An antibody Fv against a Pseudomonas DUF2513 domain-containing protein

This site posed the problem of covering greasy side chains while satisfying the polar groups among them. Its helices mixed leucine, alanine and tryptophan with amides and a carboxylate, beside a loop with exposed backbone. The target was a DUF2513 domain-containing protein from Pseudomonas, possibly a single domain of it.

Target sequence: MYRDKAIAKQILLWMEANTPAFGSQEIVIREGALGANADLPVFSYHMEILVSGGYLTKVKSEVSGFYQLTWKGHDLIPTL

Starting Fv: VH: EVQLVESGGGLVQPGGSLRLSCAASEFTLSDYIMSWVRQAPGKGLEWVSVIYIMGIINYADSVKGRFTISRDSSKNTLYLQMNSLRAEDTAVYYCARSYLGNYFDYWGQGTLVTVSS VL: DIQMTQPPSPLFASVGDRVTITCRASQSIYNFLAWYQQKPGKAPKLLIYKASNLQSGVPSRFSGSGSETEFTLTISSLQPDDFATYYCQQDLKAPFTFGQGTKVEIK

The predicted pose of the binder on its target:
Amino acid sequence: MYRDKAIAKQILLWMEANTPAFGSQEIVIREGALGANADLPVFSYHMEILVSGGYLTKVKSEVSGFYQLTWKGHDLIPTL
Amino acid sequence: EVQLVESGGGLVQPGGSLRLSCAASEFTLSDYIMSWVRQAPGKGLEWVSVIYIMGIINYADSVKGRFTISRDSSKNTLYLQMNSLRAEDTAVYYCARSYLGNYFDYWGQGTLVTVSS
Amino acid sequence: DIQMTQPPSPLFASVGDRVTITCRASQSIYNFLAWYQQKPGKAPKLLIYKASNLQSGVPSRFSGSGSETEFTLTISSLQPDDFATYYCQQDLKAPFTFGQGTKVEIK
């Protein structure tokens, strides 16, 4: 599975514009940034590497799958 | 100064086909999320279809399988190919732009499609 | 699908009135709600996005509030230019559904 910087950029841009303080659910991020028919394995891969790279963080909640943009994540956007 | 200009509307019989065009100016169409939204005479607004920046497409169930959204970046133009038209497809069709959400910041003036025997 | 409900029927008002238009979602849409103004023969115009953000160029007499399932568009002092139909729309997920519209008419 290859890293696609365009996909990463769309995820980060969408999250910067739309994610409230309590985070965004994974399905909301996928549908908002890429569209409902986006390839789920490709999307999930990019979420995982953005989290492991420190650009996104998982937010603790009663409902799993919430994510938030980190300081590094904001700084990454203009480089992509 | 962003402009969207729809064309290709007209009168067509049930079962017929029509292709709508939406010419964009003052922005690069493929850098934005583009949608078709329709409004039957005297009725409310209904979202029809979207094409995302990365090319993912969604359709309303009422048009899925009959309508095809596409874009041509060389012409900076959005299209809606409408096949197997029905009376309930009669509406003004708007093209609409969004960027980091699915709310529409710019709209064209619309083109009327009438499906009648 | 997420259903958006606006109370149907003309809302009659006079210039200078405070006008409040409501919109209800059939499930939580967080703050993914937009408001549009439409005049006869014209395309809709975006007023409010993400429930409470005023679109550039929209007069400050327009405001939006609410979250989850209950939303309100407020016109603080109605002007002659504000007689129109107002639509709410959810933009959380496709299909991106609209309310039926609320027409503001002169009293």
């Amino acid at each position: 599975m290859y890293r696609d910087k365009a996909i990463a950029k769309q995820i980060l841009l969408w999250m910067e514009a739309n994610t409230p303080a309590f985070g965004s659910q994974e399905i909301v991020i996928r549908e908002g940034a890429l569209g409902a028919n986006a390839d789920l394995p490709v999307f999930s891969y990019h979420m995982e590497i953005l989290v492991s790279g420190g650009y996104l963080t998982k937010v603790k909640s009663e409902v799993s799958g919430f994510y938030q943009l980190t300081w590094k994540g904001h700084d990454l956007i203009p480089t992509l | 100064e962003v402009q969207l200009v729809e064309s290709g509307g007209g009168l067509v019989q049930p079962g017929g086909s029509l292709r709508l065009s939406c010419a964009a100016s003052e922005f690069t169409l493929s850098d934005y999320i583009m949608s078709w939204v329709r409004q039957a005479p005297g009725k409310g607004l209904e979202w029809v279809s979207v094409i995302y920046i990365m090319g993912i497409i969604n359709y309303a169930d009422s048009v899925k399988g009959r309508f095809t959204i596409s874009r041509d970046s060389s012409k900076n133009t959005l299209y809606l190919q409408m096949n197997s038209l029905r009376a309930e497809d009669t509406a003004v069709y708007y093209c609409a732009r969004s960027y980091l959400g699915n709310y529409f910041d710019y709209w064209g003036q619309g083109t009327l499609v009438t499906v009648s025997s | 699908d997420i259903q958006m409900t606006q109370p149907p029927s003309p809302l009659f008002a006079s210039v200078g009135d405070r006008v409040t238009i409501t919109c209800r979602a059939s499930q939580s849409i967080y703050n993914f709600l937009a408001w549009y103004q439409q005049k006869p023969g014209k395309a809709p115009k975006l007023l409010i996005y993400k429930a409470s953000n005023l679109q550039s160029g929209v007069p400050s007499r327009f405001s939006g509030s609410g979250s989850e399932t209950e939303f309100t568009l407020t016109i603080s002092s109605l002007q002659p230019d504000d007689f129109a139909t107002y639509y709410c729309q959810q933009d959380l997920k496709a299909p991106f559904t609209f309310g039926q519209g609320t027409k503001v008419e002169i009293k």

All structures and changes in binding described here were computed, not measured. Numbering runs sequentially along each chain, and binder residues are labelled heavy or light. Each round was built on, and compared with, the best design so far, called the reference.

Round 1 made heavy Met54Leu in CDR-H2, where methionine lay against the target's Ala6 and Gln10. The mutation greatly boosted predicted affinity and was carried forward. Leucine kept those contacts and added target Ile7, so its branched end probably fitted this helical face more snugly.

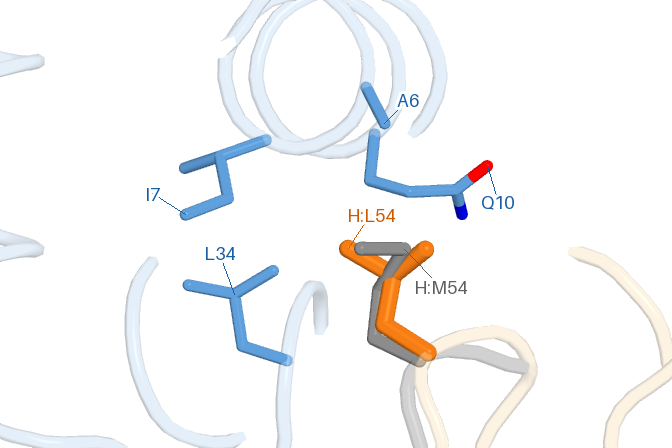
Heavy Met54Leu with target Ala6, Ile7, Gln10 and Leu34, showing the old side chain in gray, the new one in orange and target residues in blue. Only one of the repeated predictions is pictured each time, with dashes for its possible hydrogen bonds; only those that persist from model to model count as bonds in the text.

Round 2 combined heavy Ile53Asn and Ile57Asn in CDR-H2. The first isoleucine rested on target Gln10, while the second hydrogen-bonded through its backbone to target Asn37. The pair likely made the binder far looser than the reference. The variant could not be placed reliably on the target, and this round could not separate the two mutations.

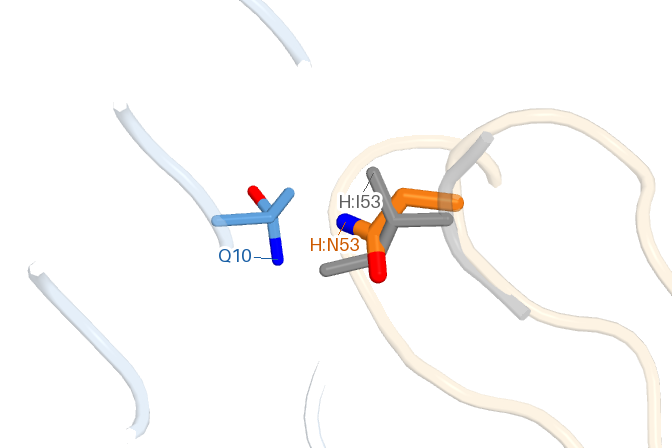
Heavy Ile53Asn, laid onto the earlier design's pose, with target Gln10.

Round 3 tried light Lys50Phe in CDR-L2, where lysine donated a hydrogen bond to the backbone of target Ala17. What it produced was much weaker predicted binding. No dependable pose emerged, but a phenyl ring cannot donate that bond and may have crowded the site.

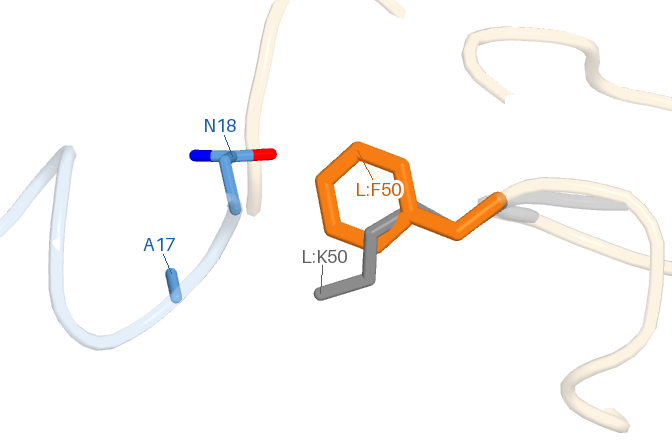
Light Lys50Phe, laid onto the earlier design's pose, with target Ala17 and Asn18.

Round 4 changed heavy Tyr99, a CDR-H3 residue that only grazed target Leu13, to isoleucine. Afterwards the binder showed a large computed loss in affinity, and its placement was uncertain. So faint a contact did not explain this; the ring may have supported the loop's shape.

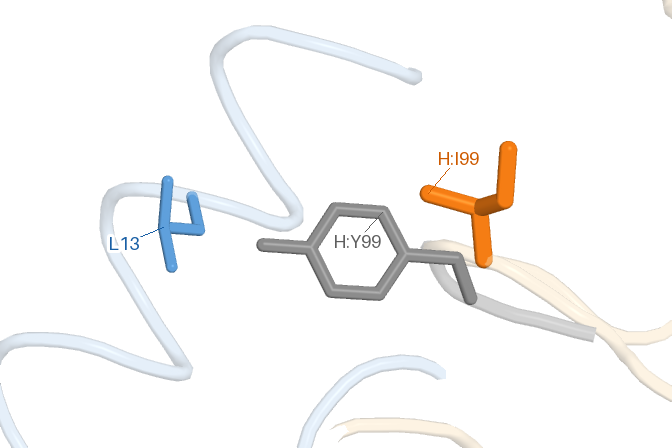
Heavy Tyr99Ile with target Leu13.

Round 5 made light Phe32Thr in CDR-L1, whose ring sat against the target's Trp14, Asn18 and Val28. The mutation severely compromised predicted affinity. Threonine held no lasting contact, presumably being too short, and a new hydrogen bond from light Lys50 to target Asn18 did not compensate.

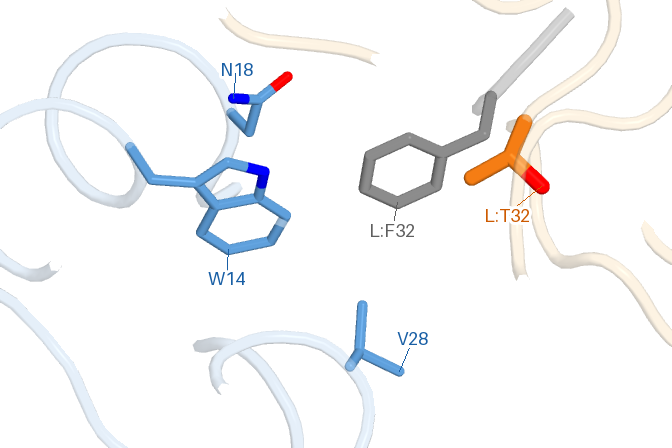
Light Phe32Thr with target Trp14, Asn18 and Val28.

Round 6 tested heavy Leu100Asn in CDR-H3. Leucine nestled against target Leu13 and Ala17, and its backbone hydrogen-bonded to target Asn18. The change likely made the binder much looser. The pose was unreliable, though an amide plausibly suited that nonpolar patch poorly despite its similar size.

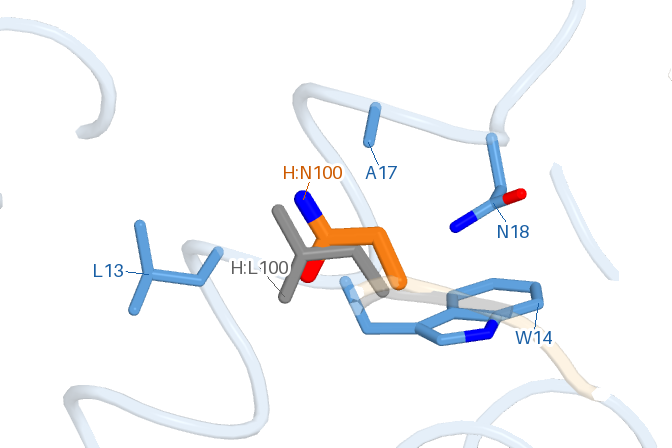
Heavy Leu100Asn with target Leu13, Trp14, Ala17 and Asn18.

Round 7 paired heavy Asn58Asp with heavy Leu100Asp. Asn58, in CDR-H2, skimmed the target's Gly35, Ala36 and Asn37, and Leu100 held the contacts just described. The result was far weaker predicted binding, without a trustworthy pose. Burying a carboxylate against target Leu13 would be costly, but neither mutation was tested alone.

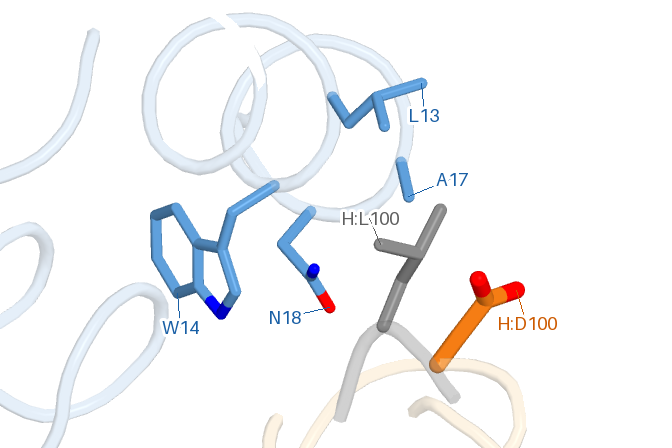
Heavy Leu100Asp, laid onto the earlier design's pose, with target Leu13, Trp14, Ala17 and Asn18.

Round 8 brought together heavy Tyr52Phe in CDR-H2 and light Lys93Arg in CDR-L3. The tyrosine lay on target Leu34 and Gly35, and the lysine just brushed target Glu31. The binder showed a predicted gain in affinity, and both mutations entered the reference. Phenylalanine kept the ring's contacts, arginine formed a salt bridge with Glu31, and heavy Asn58 gained a hydrogen bond to the backbone of target Ala36. Shedding the hydroxyl or improving the charge pairing could each have helped.

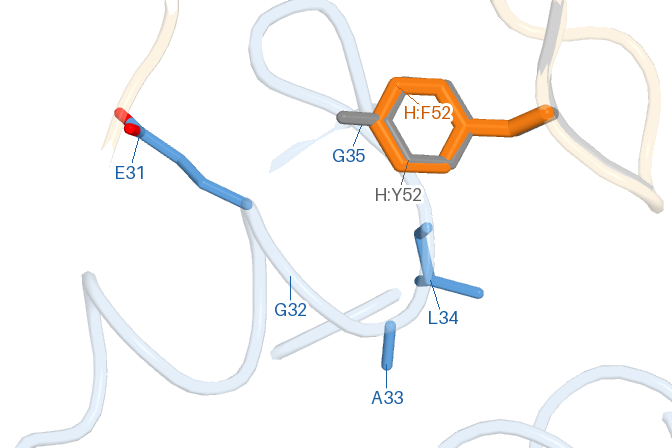
Heavy Tyr52Phe with target Glu31, Gly32, Ala33, Leu34 and Gly35.

Round 9 made heavy Ile57Val and light Phe32Asn. Ile57 supplied the backbone bond to target Asn37, and Phe32 now touched target Trp14 and Asn18. These mutations compromised predicted affinity. Valine preserved the backbone bond, whereas asparagine made no stable contact. The missing ring was the likelier cause, given round 5, although valine's share was unknown.

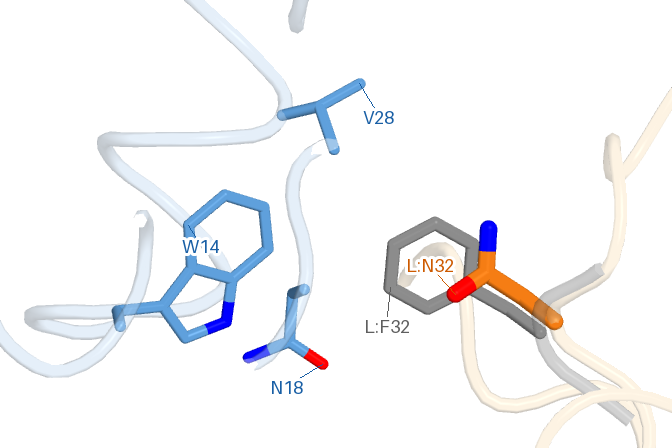
Light Phe32Asn with target Trp14, Asn18 and Val28.

Round 10 combined heavy Ile53Thr, at the contact with target Gln10, and light Phe32Tyr, at the contact with target Trp14 and Asn18. Together they likely made the binder looser. Threonine scarcely reached Gln10, and tyrosine kept Trp14 but lost Asn18. Thinner packing at either place could have been responsible.

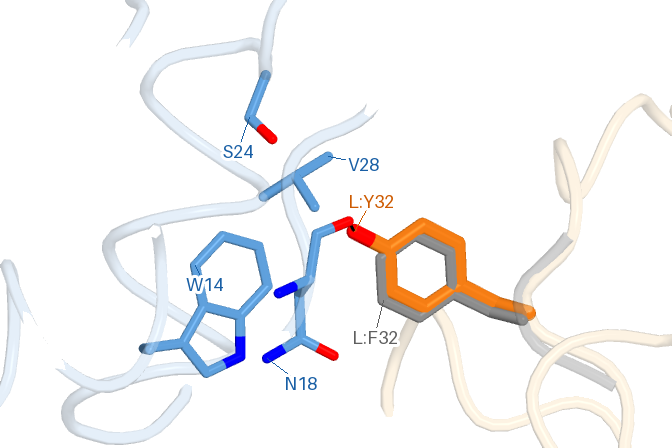
Light Phe32Tyr with target Trp14, Asn18, Ser24 and Val28.

Round 11 introduced heavy Leu100Met and light Phe32Ile, replacing the leucine on target Leu13 and Ala17 and the ring on target Trp14 and Asn18. What they produced was much weaker modelled binding, with no reliable pose. Both replacements were hydrophobic, suggesting that shape mattered at one position or both.

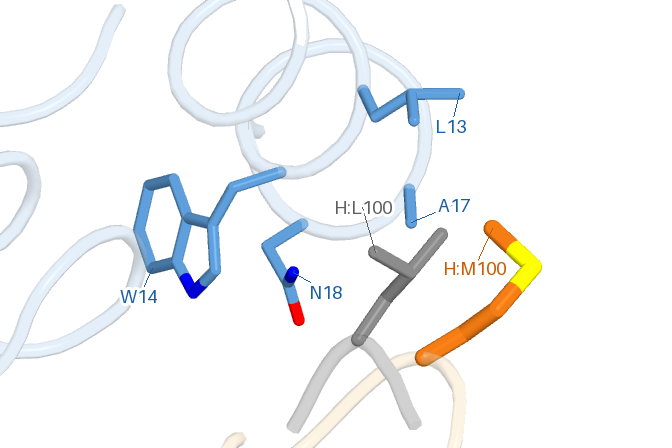
Heavy Leu100Met, laid onto the earlier design's pose, with target Leu13, Trp14, Ala17 and Asn18.

Round 12 made light Ala94Glu in CDR-L3, where alanine had no persistent contact with the target. The binder showed a computed gain in affinity and became the reference. Glutamate lay against target Ala36 and hydrogen-bonded to its backbone, while heavy Asn58 traded its bond to Ala36 for one to target Asn37. Heavy Phe52 also reached target Ala33, and light Arg93 settled against target Glu31. The longer side chain probably helped by engaging loop backbone beyond alanine's reach.

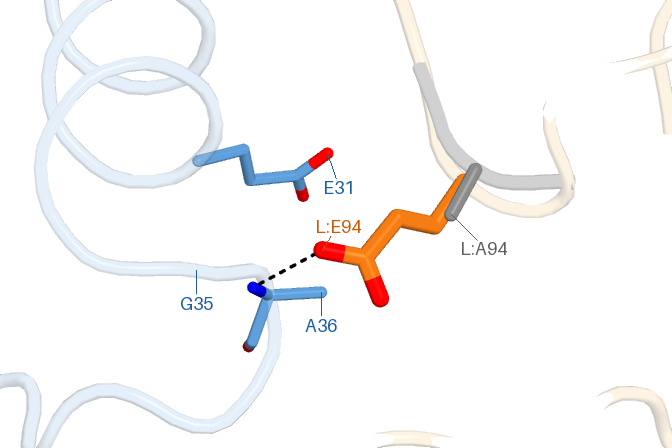
Light Ala94Glu with target Glu31, Gly35 and Ala36.

Round 13 tried heavy Leu100Trp, again replacing the leucine on target Leu13 and Ala17. The mutation sharply compromised predicted affinity. Yet tryptophan retained both contacts and the backbone bond to target Asn18, so the contacts offered no explanation. The bulky indole may have fitted only with strain.

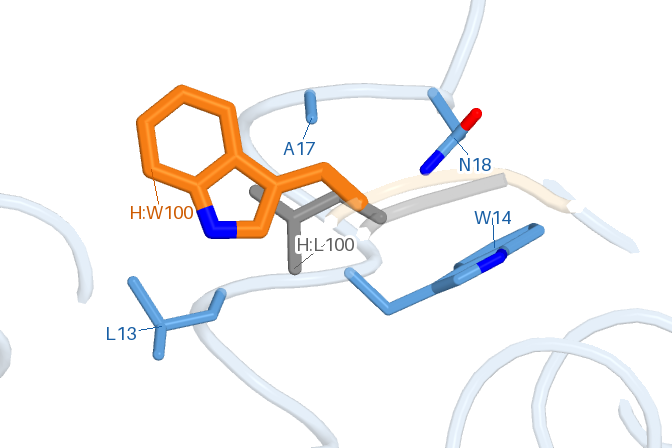
Heavy Leu100Trp with target Leu13, Trp14, Ala17 and Asn18.

Round 14 made heavy Ile53Asn alone, at the residue resting on target Gln10. It likely left the binder far looser than the reference. Asparagine hydrogen-bonded to Gln10, but the pose shifted and light Phe32 lost contact with target Asn18. The new bond apparently could not replace the packing, and this mutation may have sufficed to cause the loss in round 2.

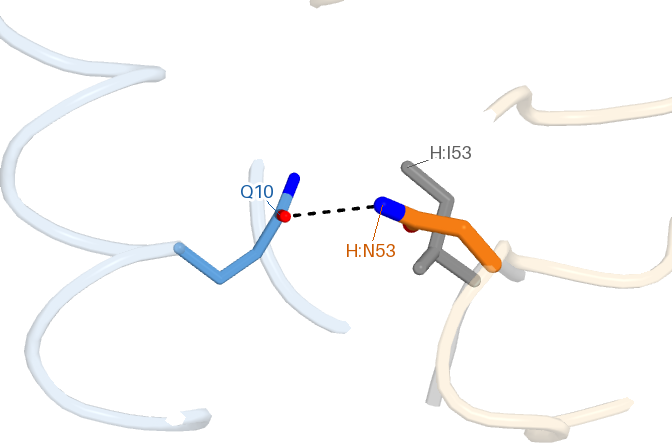
Heavy Ile53Asn with target Gln10.

Round 15 paired heavy Ile56Thr in CDR-H2 with light Arg93Lys. Ile56 covered the target's Leu34, Gly35, Asn37 and Ala38, while Arg93 lay against target Ile27 and Glu31 and formed a salt bridge with the latter. Predicted binding was essentially unaltered, and the reference stood. Threonine lost Ala38 but hydrogen-bonded to the backbone of Leu34, lysine lost its packing but kept the salt bridge, and light Phe32 regained target Val28. Gains and losses may have cancelled, and arginine was not needed for the bridge.

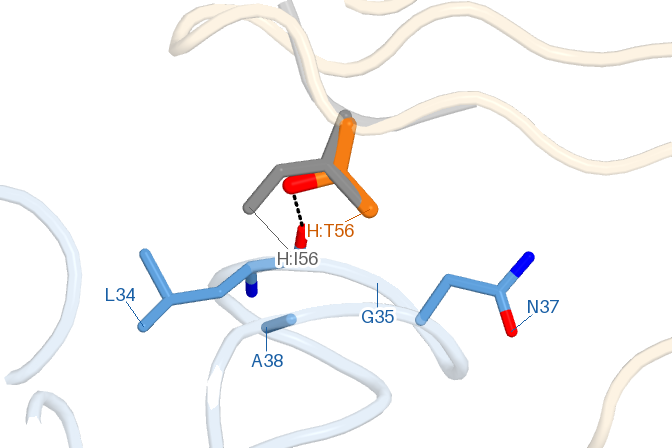
Heavy Ile56Thr with target Leu34, Gly35, Asn37 and Ala38.

Round 16 made heavy Ile53Gln, once more at the contact with target Gln10. The binder showed rough parity in predicted affinity, and isoleucine was retained. Glutamine still leaned on Gln10, and the backbone of heavy Leu100 gained a hydrogen bond to target Trp14. Glutamine's extra methylene probably preserved packing that asparagine and threonine could not, so polarity itself seemed tolerable.

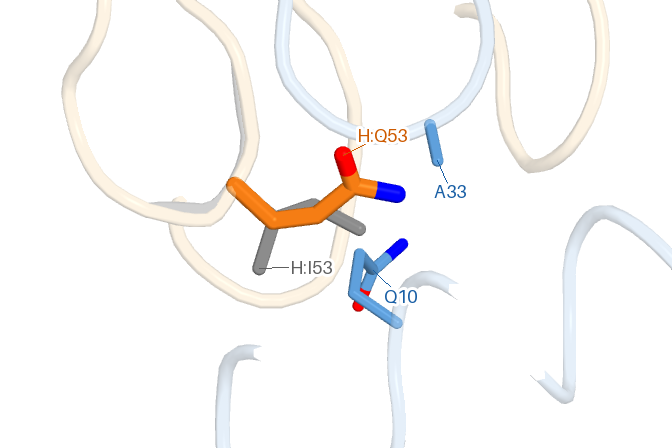
Heavy Ile53Gln with target Gln10 and Ala33.

The best design overall came from round 12 and carried heavy Tyr52Phe and Met54Leu with light Lys93Arg and Ala94Glu. It was predicted to bind far more tightly than the start, with a confidently modelled interface.

Final Fv: VH: EVQLVESGGGLVQPGGSLRLSCAASEFTLSDYIMSWVRQAPGKGLEWVSVIFILGIINYADSVKGRFTISRDSSKNTLYLQMNSLRAEDTAVYYCARSYLGNYFDYWGQGTLVTVSS VL: DIQMTQPPSPLFASVGDRVTITCRASQSIYNFLAWYQQKPGKAPKLLIYKASNLQSGVPSRFSGSGSETEFTLTISSLQPDDFATYYCQQDLREPFTFGQGTKVEIK

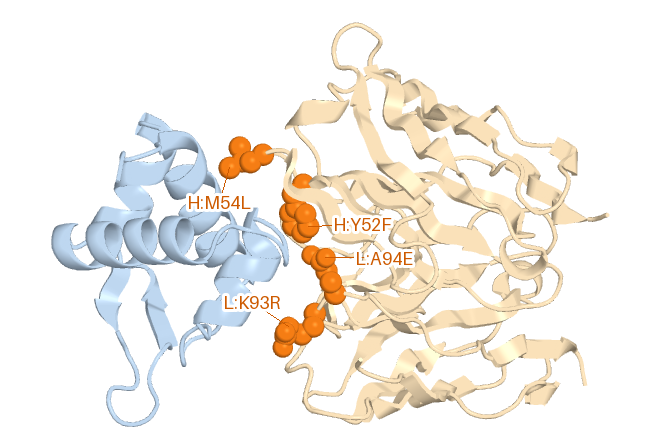
The final complex, with the target in pale blue, the binder in pale orange and side chains that differ from the start as orange spheres.

Along the target's first helix, the predictions favored closely fitted nonpolar side chains: leucine at heavy 54 against Ala6, Ile7 and Gln10, leucine at heavy 100 against Leu13 and Ala17, and phenylalanine at light 32 against Trp14 and Asn18. Heavy 53 needed enough reach to lie on target Gln10, which isoleucine or glutamine provided. They also favored keeping tyrosine at heavy 99 and lysine, a donor to the target's Ala17 backbone, at light 50.

Around the target's Glu31 and the following loop, the favored arrangement was a ring at heavy 52, a positive charge at light 93 and glutamate at light 94. Heavy 57 and 58 hydrogen-bonded to target Asn37, and heavy 56 held isoleucine, with threonine tolerated in the one pairing tried. Light Tyr30 and Leu92 touched target Phe22 and Val28, respectively, but were never varied. The predictions argued against polar or oversized residues at heavy 100, small ones at light 32, short polar ones at heavy 53, and assuming that a new hydrogen bond would repay lost packing.